The target is an XdhC family protein from Gammaproteobacteria: MNIFTEAAKLEEQNCPFAMAQIVDSRGSTPRHSAQMLVRADGSIVGTIGGGMVERKVIEESLQALQERKPRLFHGRMARNGADAVGSDCGGAMSVFISGHG

The starting binder is a nanobody, numbered sequentially along its chain: EVQLLESGGGEVQPGGSLRLSCAASGFTVSEDFMSWYRQAPGKQREWVSTIVPKGITNYAESVKGRFTISRDNAKNTLYLQMSSLRAEDTAVYYCAKIEHYFSSGSNSAFDYWGQGTLVTVKP

Structure prediction before any mutation:
């Protein structure tokens, strides 16, 4: 499904949605440039890389709709801890979130 | 195994109130995105409300100000408090756990739905 096609459809229906866009990324991240549309019910089109960061971006997106204010989310990619001695290099990303509708 | 069981539906006069319950098992309600949907006869299913883990709530415009989504973590139960009910609120109401936003790179998701509970608002 095309994100821009869905956004146009939602605007025609006067249904609120948010757009999340990676605007900065550092280190090891699943994606360095990606977009995600977040519907008012929390469902999505597209992805910003999955995992816990994506879940938090969806929550931030719903909050942006409630507040009617854009948000800039900063997140670090964390890896599940094991009893391992070595550490993984995590990535970091900044995601700009704008509400529409 | 994820299971959702709705209850609390019934017949009510216009302007009345009902509270729907959704008893959940196989997961923790407060750690997931939980939603209510409804389907009137002959119509497509429509979204009603969502609550997220951090407690943000959102509502369809048609129910905003009249319906309140909430949860009770001790009972692992989702609620929908419905007030100022109108004939157009008549539908089967479904509790849902929607997982598609946890799938990396996917436009589809696994949806867990209850059996539904009927709400009838007399004309």
């Amino acid at each position: 499904m095309n994100i821009f096609t869905e956004a146009a459809k939602l605007e025609e229906q006067n249904c609120p949605f948010a757009m999340a866009q990676i605007v900065d990324s550092r280190g090891s991240t699943p994606r360095h440039s990606a977009q995600m549309l977040v519907r008012a019910d929390g469902s999505i089109v597209g992805t910003i890389g999955g995992g816990m960061v994506e879940r938090k971006v969806i929550e931030e997106s719903l909050q942006a709709l409630q507040e009617r204010k854009p948000r800039l989310f900063h997140g670090r990619m964390a890896r599940n801890g094991a009893d391992a001695v070595g550490s993984d290099c995590g990535g970091a990303m900044s995601v700009f979130i704008s509400g529409h509708g | 195994e994820v299971q959702l069981l709705e209850s609390g539906g019934g017949e009510v006069q216009p302007g009345g109130s009902l509270r729907l319950s959704c008893a959940a098992s196989g997961f923790t309600v407060s750690e997931d995105f939980m939603s209510w949907y409804r389907q009137a006869p002959g119509k497509q299913r429509e979204w009603v409300s969502t609550i997220v883990p951090k407690g943000i709530t959102n509502y369809a415009e048609s129910v905003k100000g009249r319906f309140t989504i909430s949860r009770d973590n001790a009972k692992n139960t989702l609620y929908l408090q419905m007030s100022s009910l109108r004939a157009e609120d008549t539908a089967v109401y479904y509790c849902a756990k929607i997982e598609h936003y946890f799938s990396s790179g996917s436009n589809s998701a696994f949806d867990y739905w209850g059996q539904g509970t009927l709400v009838t608002v007399k004309p």

The site centres on a target helix, Glu54 to Gln66, and a neighbouring turn and strands, Arg39 to Ile44. The binder starts with its three CDR loops touching the helix and its framework residues Tyr37 and Trp47 against the turn. Every structure and binding outcome here is computed rather than measured.

Does threonine in place of the binder's Val52 loosen its hold? No, the predicted hold is firmer, and this becomes the working design. Valine at this CDR2 position rests against target Glu59. Threonine, similar in size, keeps that contact and adds a hydrogen bond, a likely source of the gain. Binder Asp32 also gains a salt bridge to target Arg55.

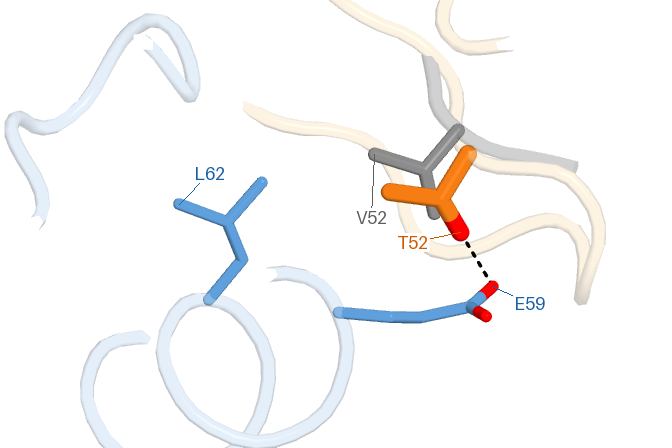
Threonine (orange) in place of Val52 (gray), with target Glu59 and Leu62 (blue). In every panel, a dashed line is a polar contact in that particular model; only those that persist from model to model count as bonds in the text.

Is the variant with lysine in place of Thr50 a poorer binder? Yes, far poorer in prediction. This CDR2 threonine lies against target Asp41 and hydrogen-bonds to its backbone. Lysine offers a complementary charge but yields no reliable pose, perhaps because it is too long.

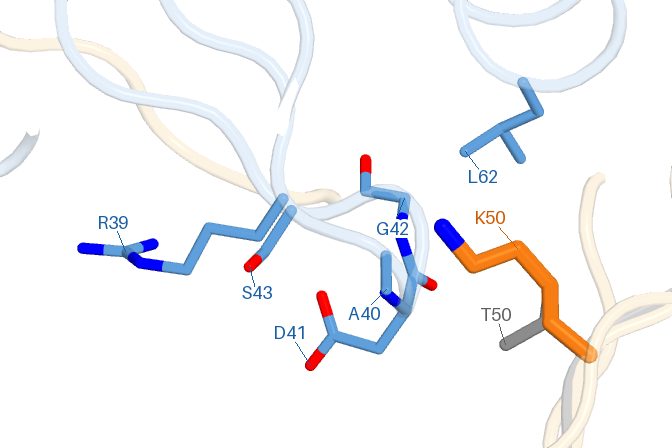
Lysine in place of Thr50, overlaid on the earlier pose near target Ala40 and Asp41.

Does tyrosine in place of Ile56 help or harm? It greatly harms predicted binding. Isoleucine in CDR2 leans on target Glu59, Leu62 and Gln63. With tyrosine the binder cannot be confidently placed, suggesting that a large ring fits this helix face poorly.

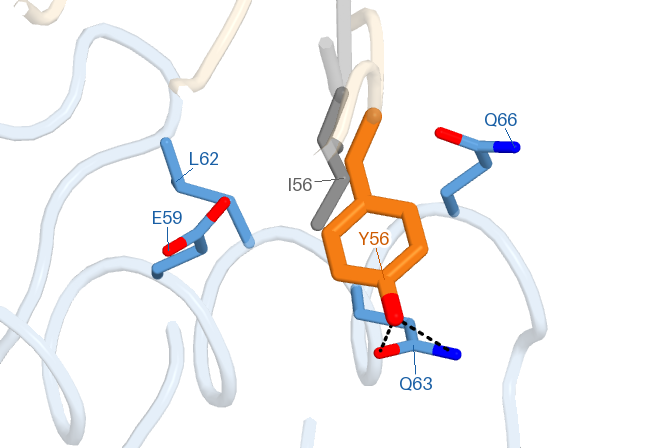
Tyrosine in place of Ile56, with target Glu59, Leu62 and Gln63.

With tyrosine in place of Phe33, serine in place of Gly55 and asparagine in place of Ile56, is the binder less sticky? Yes, it is predicted to be far less so. Phe33 in CDR1 and Ile56 both cover the target helix, while Gly55 in CDR2 grazes its Glu59. The pose becomes uncertain, possibly through added polarity, but no single substitution can be blamed.

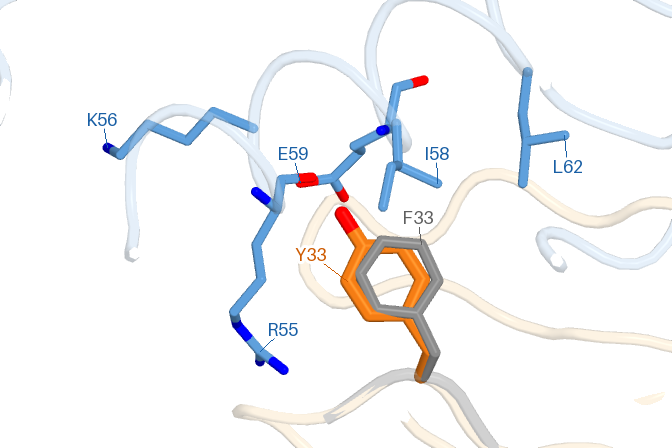
Tyrosine in place of Phe33, overlaid on the earlier pose near target Arg55, Ile58 and Glu59.

Does tryptophan in place of His100 reduce the hold? Yes, the computed hold falls sharply. This CDR3 histidine hydrogen-bonds to the target's Gly42 backbone and touches its Ile58. Tryptophan leaves no dependable pose, and its double ring may be too wide.

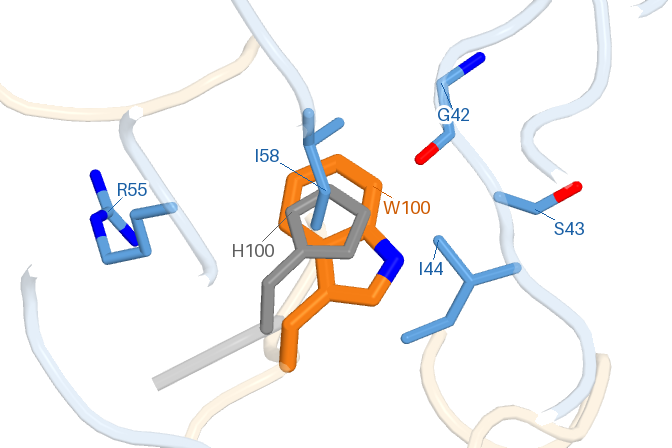
Tryptophan in place of His100, with target Gly42 and Ile58.

Does lysine in place of Thr52 make a poorer binder? Yes, a much poorer one is predicted. Threonine's packing and hydrogen bond with target Glu59 give way to an unsettled complex. Since valine also fits here, compactness seems more important than opposite charge.

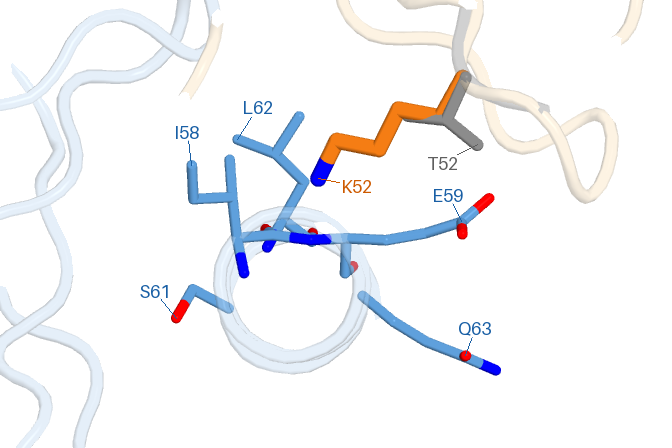
Lysine in place of Thr52, overlaid on the earlier pose near target Glu59 and Leu62.

Does lysine in place of Asp111 help or harm? It helps predicted binding and joins the working design. The CDR3 aspartate has no steady target partner, whereas lysine forms a salt bridge with target Asp41, plausibly turning repulsion into attraction. Binder Ala109 also settles against target Ser43.

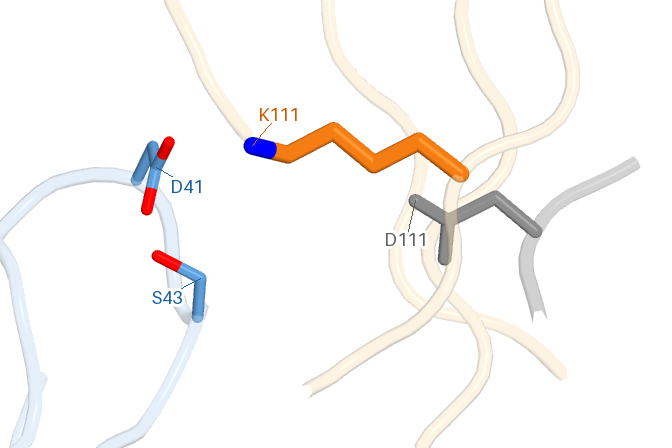
Lysine in place of Asp111, with target Asp41 and Ser43.

With phenylalanine in place of Thr50, does the binder become less sticky? Yes, far less, as modelled. Threonine's bond to the target's Asp41 backbone goes, and no convincing pose remains. Both a charged and an aromatic replacement fare badly, which points to limited room.

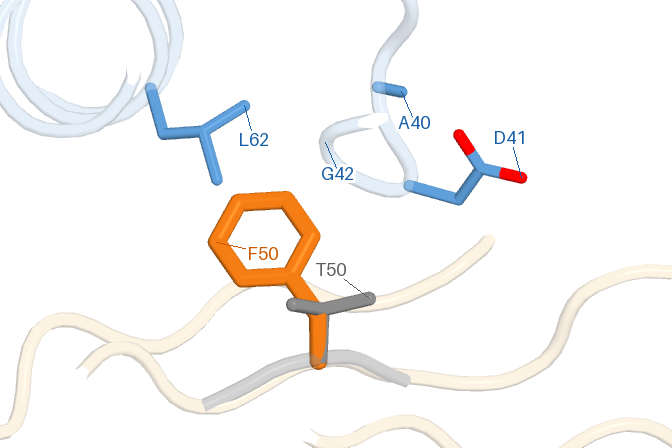
Phenylalanine in place of Thr50, overlaid on the earlier pose near target Ala40 and Asp41.

Does glutamate in place of Ile98 weaken the hold? Yes, the expected hold is much weaker. This CDR3 isoleucine only brushes target Asp41 and Gly42, yet glutamate leaves the binder's placement in doubt. A negative charge so near that aspartate may be costly.

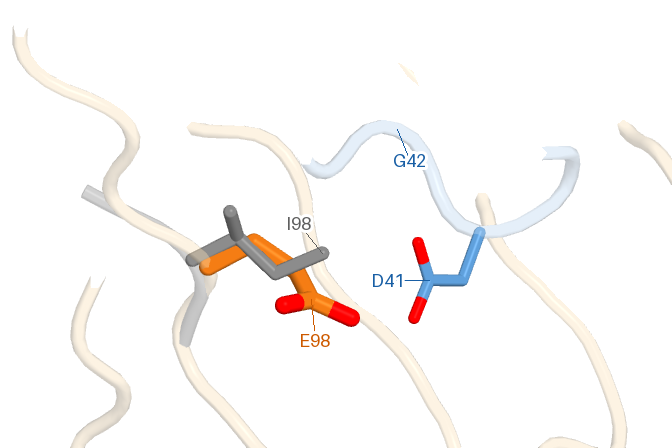
Glutamate in place of Ile98, overlaid on the earlier pose near target Asp41 and Gly42.

Is the binder poorer with leucine in place of Ile56? No, it is predicted to be about equivalent, and isoleucine stays. On the target, leucine keeps Leu62 and Gln63 and trades Glu59 for Gln66, while binder Lys54 loses its salt bridge to target Glu60. An aliphatic side chain of this size apparently suffices.

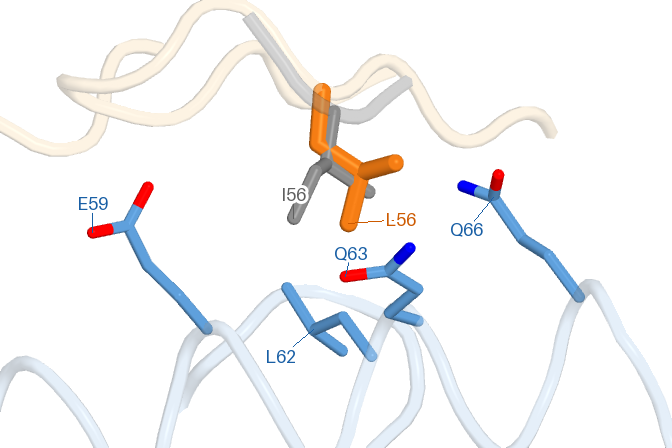
Leucine in place of Ile56, with target Leu62, Gln63 and Gln66.

Does glycine in place of Ala109 help or harm? Neither, really, in the prediction, so alanine remains. This CDR3 position gives up target Ser43 and only skims target Ile44, suggesting that the methyl group contributes little.

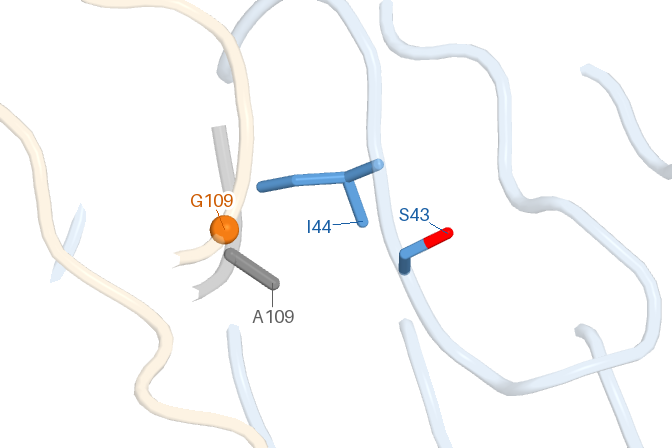
Glycine in place of Ala109, with target Ser43 and Ile44.

With phenylalanine in place of Ala109, is the binder less sticky? No, it is computed to be stickier, and the substitution is kept. Alanine reaches only target Ser43, while the ring also covers neighbouring Ile44, probably burying more of the strand. Elsewhere, binder Thr50 shifts its hydrogen bond along the target backbone from Asp41 to Ala40.

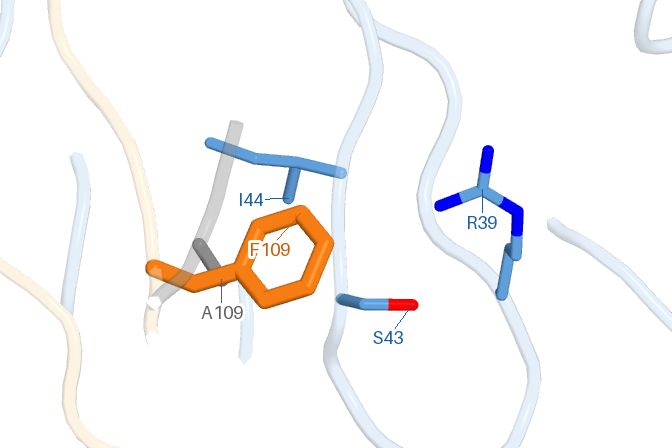
Phenylalanine in place of Ala109, with target Arg39, Ser43 and Ile44.

Does serine in place of Phe33 reduce the hold? Yes, the predicted loss is large. The ring spans target Gly42, Ile58, Glu59 and Leu62, but serine scarcely reaches target Asp41 and Leu62. A small polar group presumably leaves the helix's hydrophobic patch uncovered.

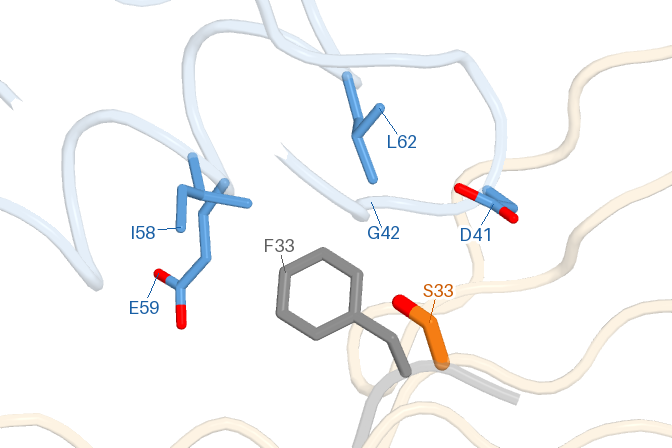
Serine in place of Phe33, with target Ile58, Glu59 and Leu62.

Does histidine in place of Asn58 give a poorer binder? Yes, far poorer by computation. This CDR2 asparagine hydrogen-bonds to the target backbone at Leu62 and Gln66. Histidine touches target Leu65 but keeps only the Leu62 bond, and binder Thr52 parts from target Glu59, as though the ring displaces the loop.

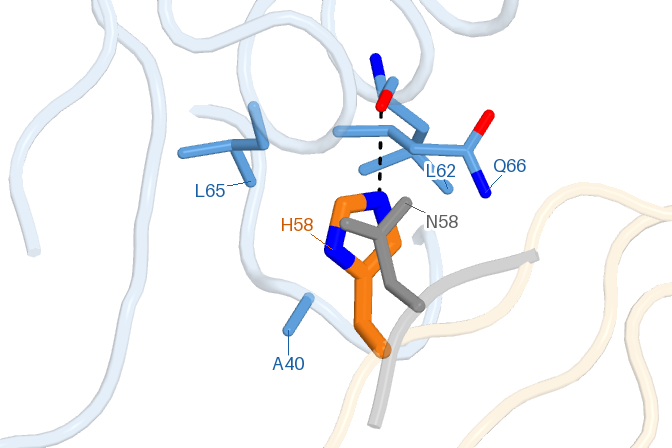
Histidine in place of Asn58, with target Leu62, Leu65 and Gln66.

Does lysine in place of Ile98 help or harm? It severely harms modelled binding. Contact moves from target Asp41 to Gly42 with no salt bridge, and binder Phe33 and Thr52 both lose target Leu62. Taken with glutamate, this suggests the position tolerates neither charge.

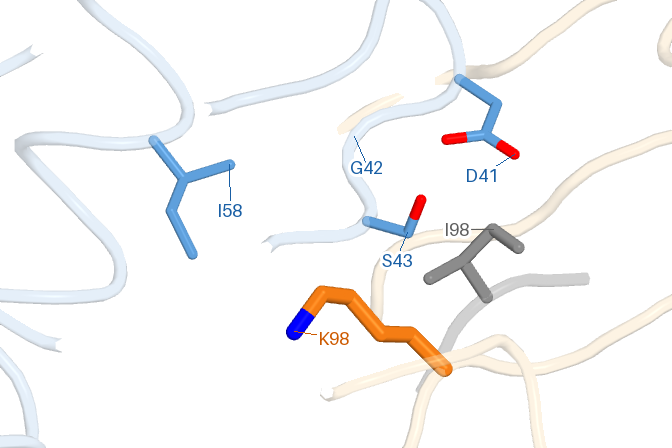
Lysine in place of Ile98, with target Asp41 and Gly42.

With tyrosine in place of His100, glycine in place of Asn107 and tyrosine in place of Phe109, is the binder less sticky? No, it is predicted to be stickier, and all three CDR3 substitutions are kept. Tyr100 preserves histidine's contacts and adds packing against target Gly42. Gly107 surrenders asparagine's hydrogen bonds to target Thr47 and Glu54. Tyr109 still covers the strand and gains a hydrogen bond to target Arg39. This step cannot tell us which deserves the credit.

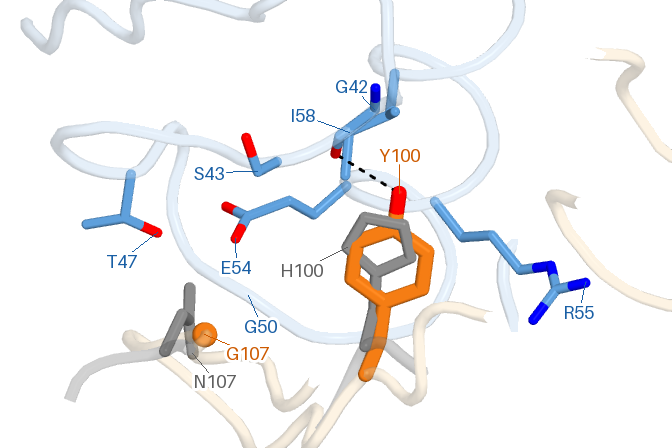
Glycine in place of Asn107 and tyrosine in place of His100, with target Gly42, Thr47, Glu54 and Ile58.

That working design is the best of the series, with a confidently modelled interface and far better predicted binding than the start: EVQLLESGGGEVQPGGSLRLSCAASGFTVSEDFMSWYRQAPGKQREWVSTITPKGITNYAESVKGRFTISRDNAKNTLYLQMSSLRAEDTAVYYCAKIEYYFSSGSGSYFKYWGQGTLVTVKP

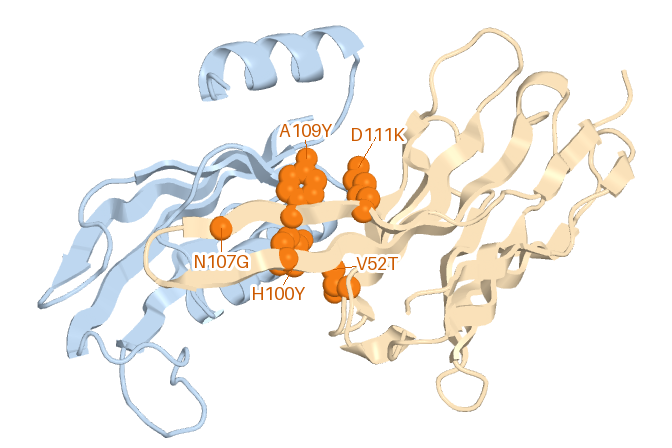
The final complex, target pale blue and binder pale orange, with side chains that differ from the start as orange spheres.

What, then, does this target want? Along its helix, the predictions favor a binder with a hydrophobic ring at 33, a medium aliphatic side chain at 56, and compact hydrogen-bonding residues, threonine at 52 and asparagine at 58. Around target Asp41, they favor a small threonine at 50, uncharged isoleucine at 98 and a positive charge at 111, alongside the binder's untested Tyr37 and Trp47. Over target Gly42 to Ile44, they favor rings at 100 and 109, both tyrosine in the best design.

They disfavor bulk at binder positions 50 and 52, serine at 33, tyrosine at 56, histidine at 58, tryptophan at 100 and either charge at 98. A nearby acid on the target is not reason enough for lysine, which improves predicted binding only at 111, where it displaces no steady contact.